The target is a DUF721 domain-containing protein from Chromatiales.

Target sequence: MLAGNDLSQLVLRAREAGELDARVRTLLPDELAAHVTGAVLHEHTVVILADSAAWATRIRFHAPELVARLAPRYDGAVTRVHVKVRPTR

Starting binder sequence: SLEDYSDEEIEEILDAVENYVLTMLAVLEDDEDYPNNPETRREIRELKEILEIVSELKRRHREKNQ

A model of the two together, with the target as the first chain:
């Protein structure tokens, strides 16, 4: 069971991930943004989940622009964008 | 504490945590070092436990508000 301190940190990280997700969606064309299902910043990489391989491929074409636009907002902590397909069960 | 939040806020928090956990699992399970890195294995195990807890809390919360 999580300690109370660990739960607070989990909620904080989840909120930060939600804010990143919203920012990524704002930076992408609406058609592509609709197919983003999550985003996290992990070890200087923004990892974006897409709902299919086809949409992931199209979003990946925007990766250099996403790095350029996200890096200033995170004090240079973002150096890469990876786009992955949401795992199935 | 969850008792300090409205029903809408609790639902938003649980959804955010679930989505974060699922996204982190996708990242960690594809990590090249995953099978051989005990720290990564532990993180994955903990995230899966959290996911089970969050899934149950969401189910109970929806039942309470119907």
């Amino acid at each position: 069971m999580l300690a109370g301190n660990d739960l607070s940190q989990l909620v904080l990280r989840a909120r930060e991930a939600g804010e990143l997700d919203a920012r990524v969606r704002t930076l992408l064309p609406d058609e592509l943004a609709a197919h983003v299902t999550g985003a996290v910043l992990h070890e200087h990489t923004v990892v974006i989940l897409a709902d299919s391989a086809a949409w992931a491929t199209r979003i990946r074409f925007h990766a250099p622009e996403l790095v350029a636009r996200l890096a200033p907002r995170y004090d240079g902590a973002v150096t890469r964008v990876h786009v992955k397909v949401r795992p199935t069960r | 504490s969850l008792e300090d939040y409205s029903d809408e806020e609790i639902e938003e928090i649980l959804d955010a945590v679930e989505n974060y956990v699922l996204t982190m699992l996708a990242v960690l399970e594809d990590d090249e070092d995953y099978p051989n890195n005990p720290e990564t294995r532990r993180e994955i195990r903990e995230l899966k436990e959290i996911l089970e807890i969050v899934s149950e809390l969401k189910r109970r919360h929806r039942e309470k508000n119907q």

None of these binders has been made or assayed, and all structures and effects on binding are predictions.

## Variant 1

The binder mutations L22→F, M24→Q and I50→M are together predicted to be very harmful. F22 gains packing against target R86, but Q24 trades the methionine's packing on target V40 and H42 for a hydrogen bond to H42. M50 still reaches target L10 but leaves target L2. Lost nonpolar contact may be the cost. The starting binder remains the template, the best design so far and the base for further mutations.

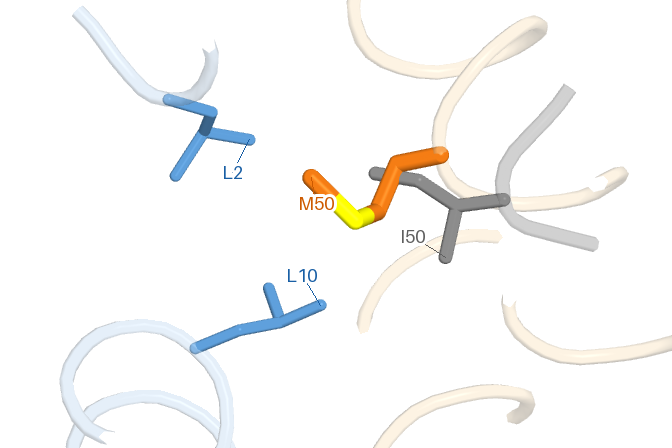
I50→M beside target L2 and L10, with the old side chain in gray, the new one in orange and target residues in blue. Dashes in these pictures mark polar contacts in a single prediction; the text follows the consensus of the predictions, so the two can differ.

## Variant 2

With L22→F, Y34→F and I50→K, predicted affinity increases. Y34, in the loop between the binder's helices, had no stable contact, whereas F34 rests against target H42, E43 and V47. Removing the hydroxyl may let the ring settle there, although its effect is not isolated. F22 only grazes target R89, and K50 keeps contact with target L10 while bringing a positive charge near target R13. This variant becomes the template.

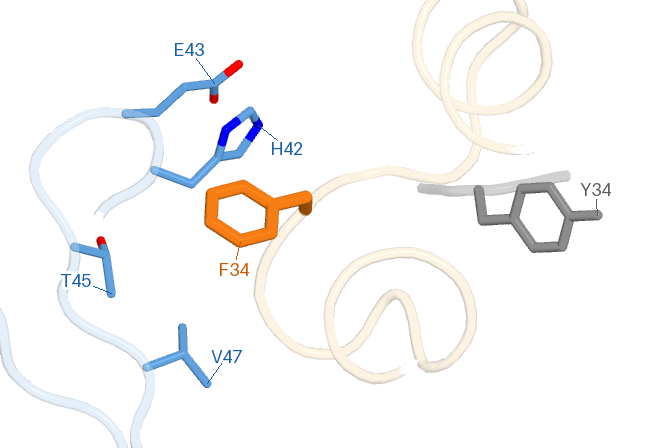
Y34→F with target H42, E43, T45 and V47, the old binder overlaid on the new pose.

## Variant 3

D30→E, E32→K and D33→M are predicted to diminish binding. E30 preserves the salt bridge to target K84, and K32 makes no lasting contact. M33 lies against target T45, R80 and H82, but gives up the aspartate's hydrogen bond to H82 and salt bridge to K84. Making the loop less acidic beside these basic residues may contribute. The template is unchanged.

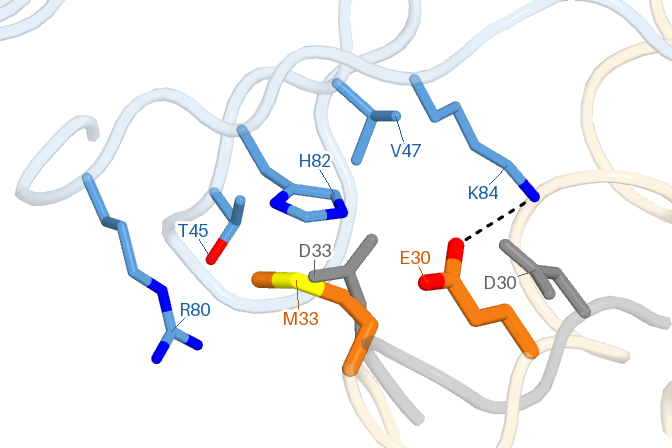
D33→M and D30→E near target T45, R80, H82 and K84.

## Variant 4

A binder carrying Y5→W, L28→I and D30→S is less likely to bind, by the model. W5 gains contact with target R15, while I28 loses a marginal one with target H42. S30 is uncharged and cannot keep the salt bridge to target K84, and binder D33 and F34 lose their hold on target H82 and H42, respectively. A loosened loop is a plausible cause. The mutations are dropped.

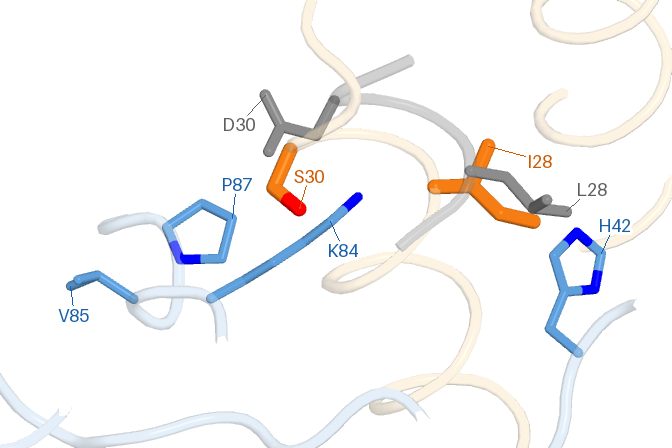
D30→S and L28→I with target H42, K84 and P87.

## Variant 5

Combining N19→F, Y20→N and L28→N is predicted to be strongly deleterious. The model cannot place this binder reliably, so there are no new contacts to compare. In the template, N19 and L28 only brush the target, while Y20 spans target L10, R13, A14, A17 and V40. Loss of that ring is the likeliest explanation. The template stays.

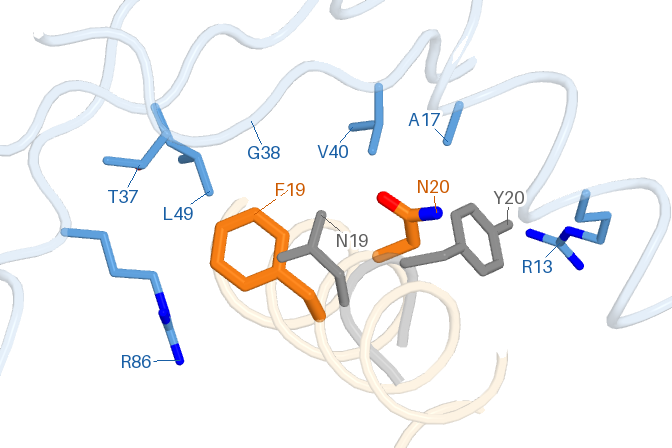
Y20→N and N19→F with target R13, A17, V40 and R86.

## Variant 6

Predicted affinity decreases sharply with I13→W, L28→M and F34→Q. W13 adds target L7 to the existing contact with target V11, and M28 has no stable partner. Q34 loses the phenylalanine's packing on target H42, E43 and V47, and neighboring binder D33 comes away from target H82. A flexible, polar side chain probably cannot anchor the loop as the ring does. The variant is discarded.

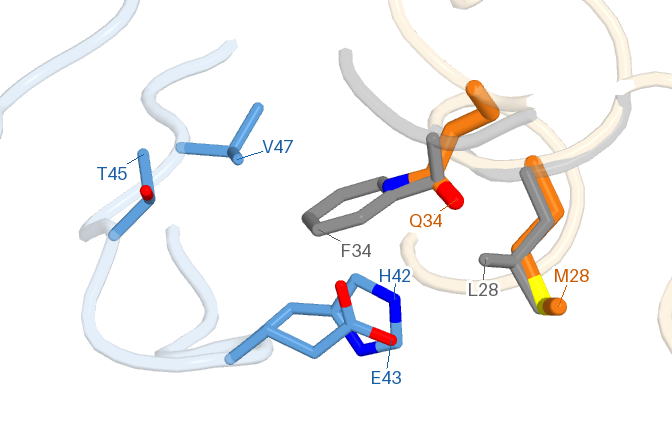
F34→Q and L28→M near target H42, E43, T45 and V47.

## Variant 7

On its own, K50→Q is predicted to be neutral. Glutamine lies against target L10 as lysine does, and removes the positive charge near target R13. That repulsion apparently costs little. The template keeps K50.

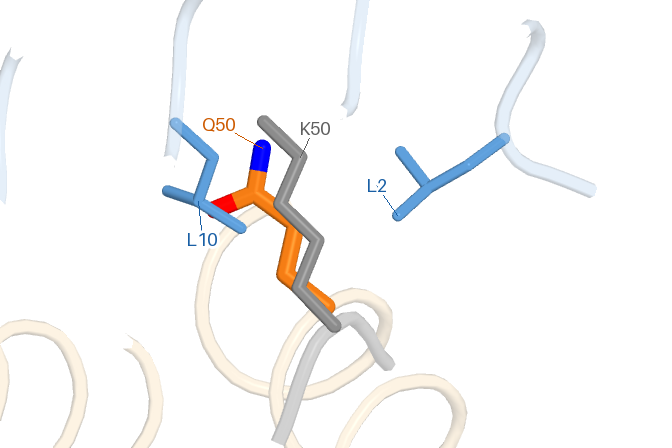
K50→Q beside target L2 and L10.

## Variant 8

The single mutation T23→D is predicted to boost binding. Threonine packed against target V40 and L49 and hydrogen-bonded to target R86. Aspartate keeps the L49 contact and forms a salt bridge with R86, while binder V27 picks up V40. Pairing the arginine with an opposite charge is the probable source of the gain. D23 enters the template.

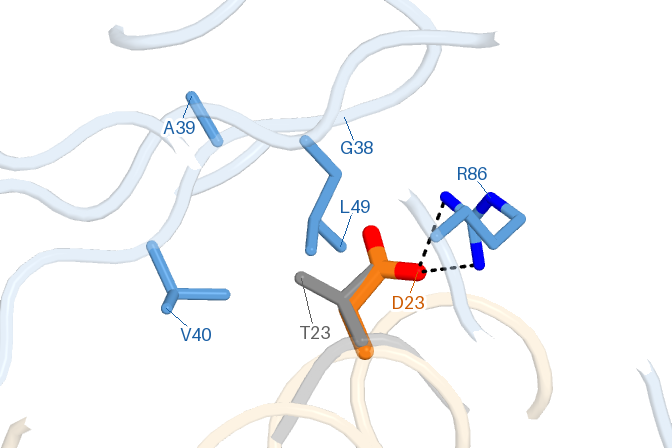
T23→D with target V40, L49 and R86.

## Variant 9

D33→Y, V54→D and L57→Y are predicted to be harmful as a set. Y33 loses the aspartate's contact with target H82 and finds no replacement, and binder F34 slips off target E43 and T45. In the binder's second helix, D54 skims target L7 as valine did, and Y57 shifts from target L2 to M1 and A3. These new contacts seem not to offset the weakened loop. None of the mutations is kept.

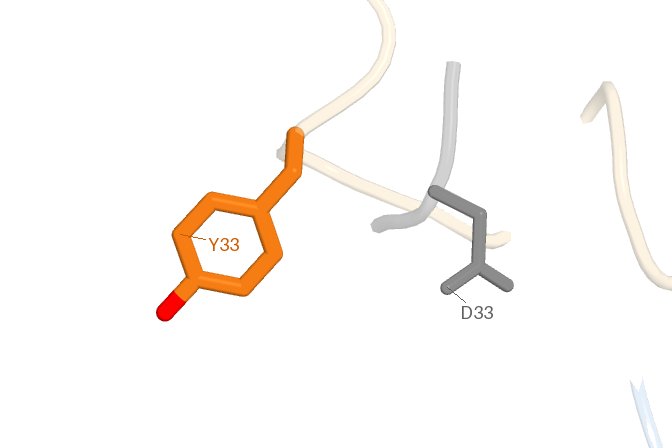
D33→Y, with the old binder overlaid on the new pose and no target residue near enough to draw.

## Variant 10

V27→A, D33→A and L57→M are jointly predicted to be beneficial. A27 keeps target V47 but releases V40, and M57 has only glancing contact with target L2 and L7. A33 still lies against target H82, and its backbone hydrogen-bonds to target R80. Binder D30 now makes the hydrogen bond to H82, and binder L28 meets target H42. Smaller side chains may let this region sit closer to the target's strands, though no mutation can be credited alone. All three join the template.

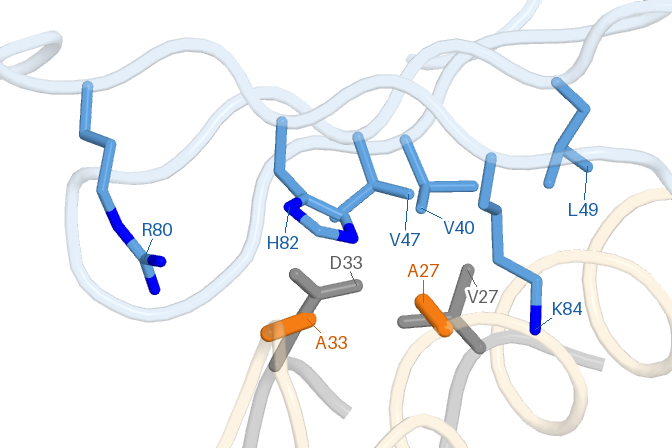
D33→A and V27→A with target V40, V47, R80 and H82.

## Variant 11

N19→T is predicted to be harmless. The asparagine's hydrogen bond to target R89 disappears, and threonine merely brushes target R86. A bond to the target's last residue, which is probably mobile, seems to be worth little. The template retains N19.

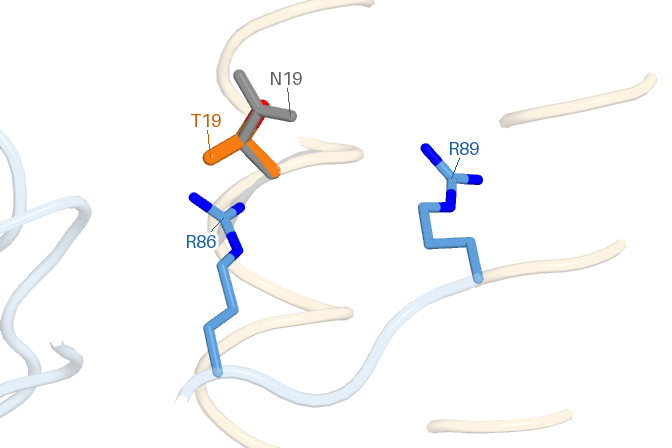
N19→T near target R86 and R89.

## Variant 12

With E49→R, predicted affinity is essentially unchanged. Glutamate at this position in the second helix has no stable target contact, and arginine only just reaches target M1. The site appears too peripheral for a charge reversal to matter. The mutation is not carried forward.

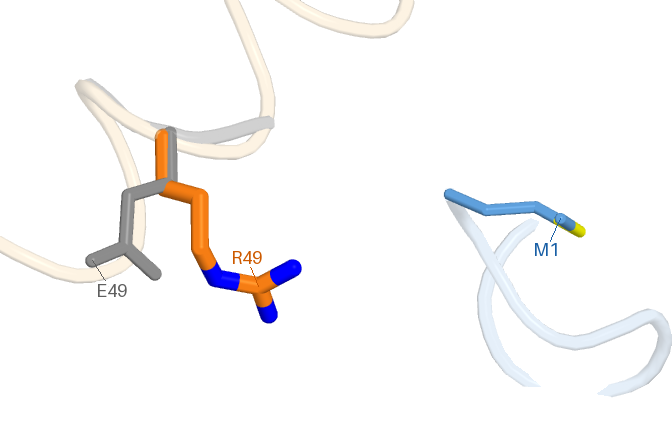
E49→R beside target M1.

## Variant 13

After F22→E, the binder is about as likely to bind, by the model. The ring's packing on target R86, P87 and R89 gives way to a faint contact with R86. Binder A26 rearranges, binder D30 loses its salt bridge to target K84, and binder E43 gains a hydrogen bond to target H42. Packing on the target's tail looks dispensable, or else these shifts offset one another. F22 stays in the template.

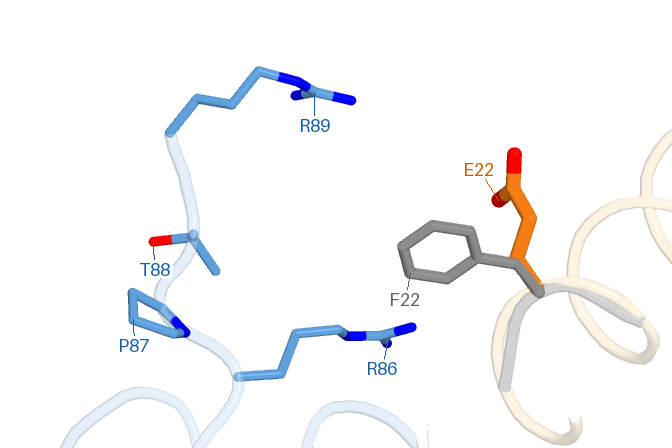
F22→E with target R86, P87 and R89.

## Variant 14

I13→V, Y20→L and A33→D are predicted to diminish binding severely. V13 nearly loses target V11. L20 keeps target R13 and A14 but no longer reaches L10, A17 or V40, and binder M24 leaves target V40 and H42. D33 forms a salt bridge with target R80 and a hydrogen bond with H82, without rescuing the variant. Leucine is probably too small to fill the tyrosine's site. The template stands.

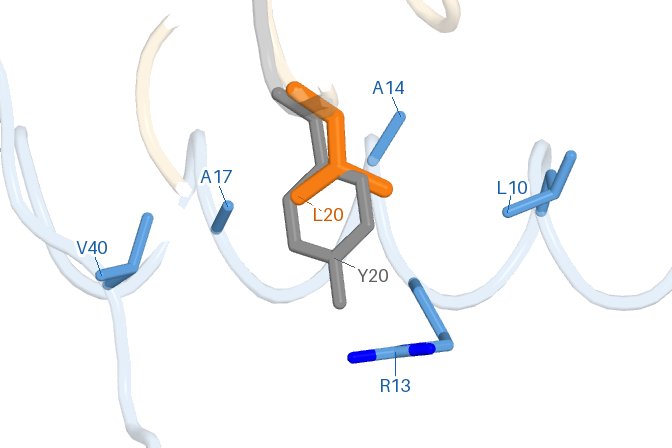
Y20→L with target L10, R13, A14, A17 and V40.

## Variant 15

The combination of V17→A, Y20→E and D30→Y is predicted to be highly deleterious. The binder shifts on the target, and A17 holds target L10 but not V11. E20 pairs with target R13, yet retains only target A17 from the tyrosine's packing. Y30 loses the polar bonds to target H82 and K84. The new salt bridge seems a poor substitute for a buried ring, although the other mutations may share the blame. The variant is set aside.

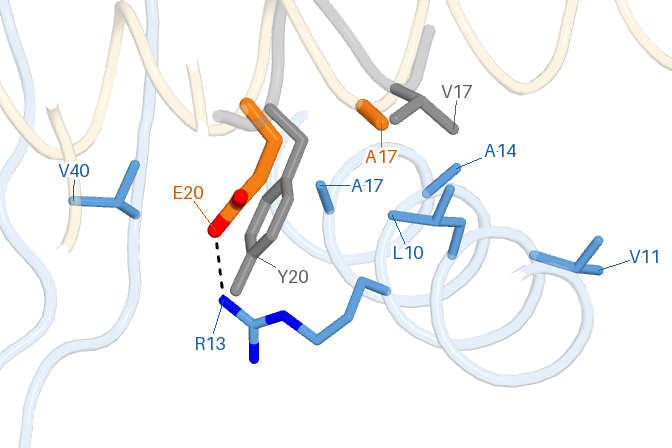
Y20→E and V17→A with target L10, V11, R13 and A17.

## Variant 16

With I13→V, V17→F and A26→N, the binder is far less likely to bind, by the model. V13 touches target L10 as well as V11, and F17 trades target V11 for R13. N26 keeps the backbone hydrogen bond to target K84 and the contact with P87, adding L49. However, the binder moves, and its Y20 comes off target A14. Extra bulk at 17 or 26 may push the first helix out of place. The template is retained.

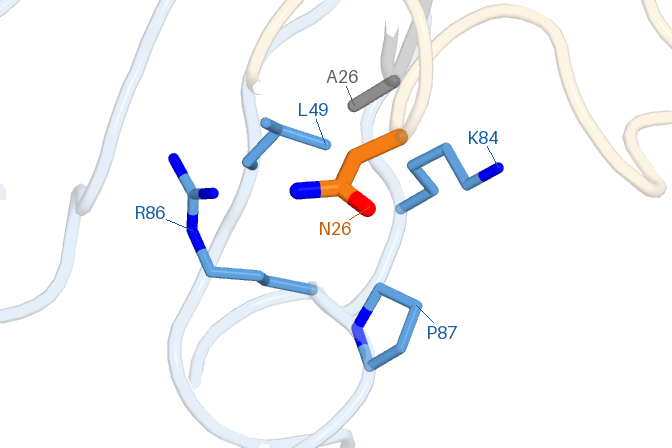
A26→N near target L49, K84 and P87.

## Variant 17

E29→D, N36→Q and K50→H are predicted to be neutral together. D29 just grazes target K84, and position 36 stays off the interface. H50 lies against target L2 and L10, as lysine does in the template, suggesting that this partly exposed site accepts varied side chains. The mutations are not adopted.

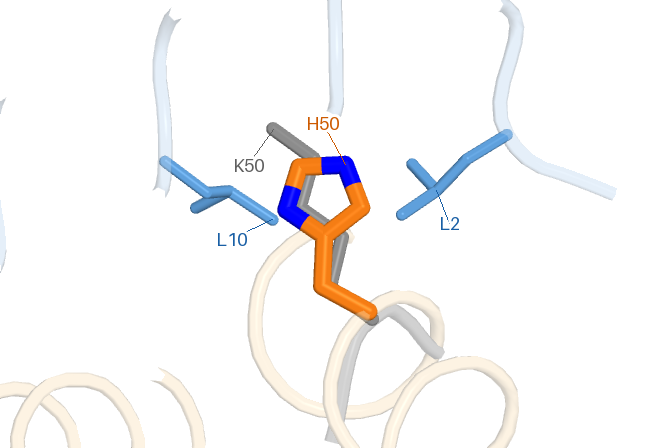
K50→H beside target L2 and L10.

## Variant 18

Predicted affinity decreases with D23→S, E32→N and A33→W. S23 loses the salt bridge to target R86 and makes only light contacts, and N32 has no stable partner. W33 spreads over target T45, R80 and H82, but the backbone hydrogen bond to R80 is gone, and binder D30 detaches from target H82 and K84. Both the missing charge and crowding in the loop could contribute. The template does not change.

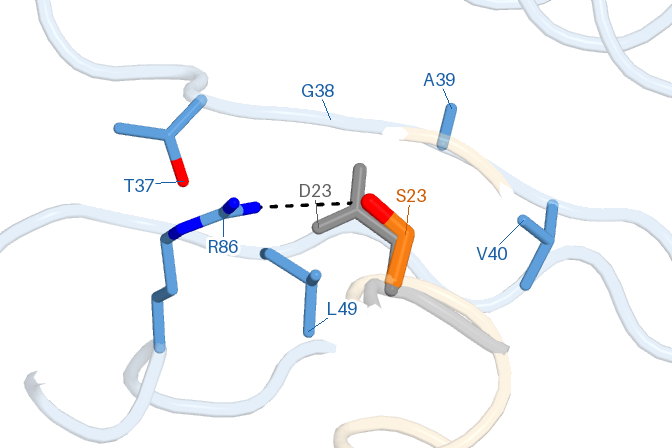
D23→S with target G38, V40, L49 and R86.

## Variant 19

E18→G, D23→T and D30→N are predicted to be harmful. G18 gives up a marginal contact with target R89, and glycine may also destabilize the helix. T23 packs against target G38, V40 and L49 but has no salt bridge to R86, in line with variant 8. N30 resembles aspartate in shape, yet loses target H82 and K84, which suggests a role for the charge. The previous template is kept.

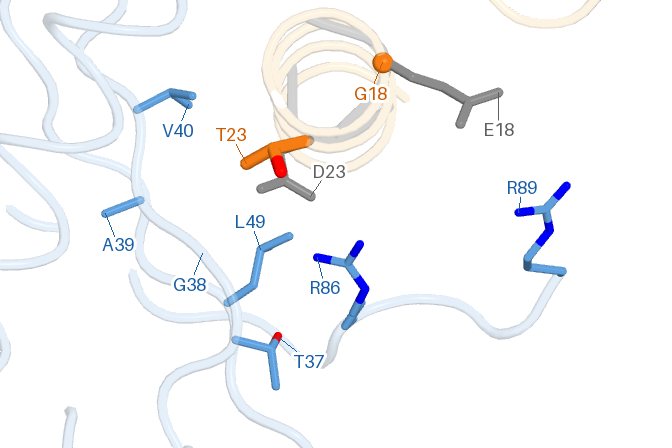
D23→T and E18→G with target V40, L49, R86 and R89.

## Final design and target preferences

Variant 10 is the best design overall, with a confidently modelled interface and much higher predicted affinity than the starting binder. It carries L22→F, T23→D, V27→A, D33→A, Y34→F, I50→K and L57→M.

Final binder sequence: SLEDYSDEEIEEILDAVENYVFDMLAALEDDEAFPNNPETRREIRELKEKLEIVSEMKRRHREKNQ

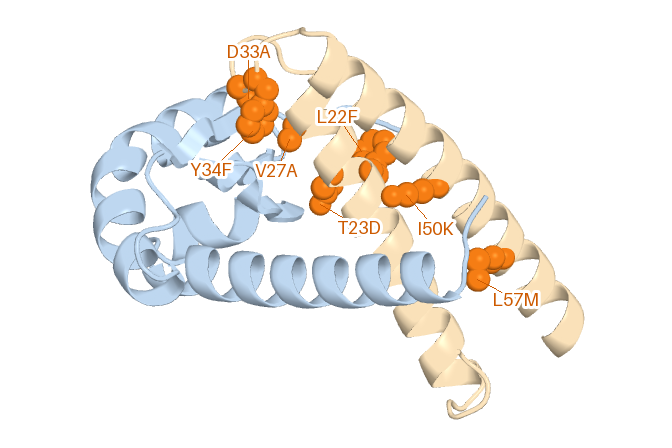
The final complex, with the target in pale blue, the binder in pale orange and side chains that differ from the start as orange spheres.

The predictions favor a binder whose first helix presents a nonpolar face: I13 and V17 against target V11 and L10, Y20 reaching from the target's helix to V40, and M24 on target V40 and H42. Every variant that replaces Y20 is predicted to bind far more weakly, although each carries other mutations too. In the binder's loop, the model favors phenylalanine at 34, against target H42, T45 and V47.

The target's basic residues are best met with aspartates. Binder D23, opposite target R86, is the one predicted gain traced to a single mutation, and D30 pairs with target H82 and K84 in the final model. Alanine appears to suit binder positions 26, 27 and 33, while 19, 22, 49 and 50 tolerate some substitution.

On the evidence of mostly combined mutations, the predictions argue against smaller or more polar residues at 20, glutamine at 24 or 34, loss of either aspartate, and bulky side chains at 17 or 33.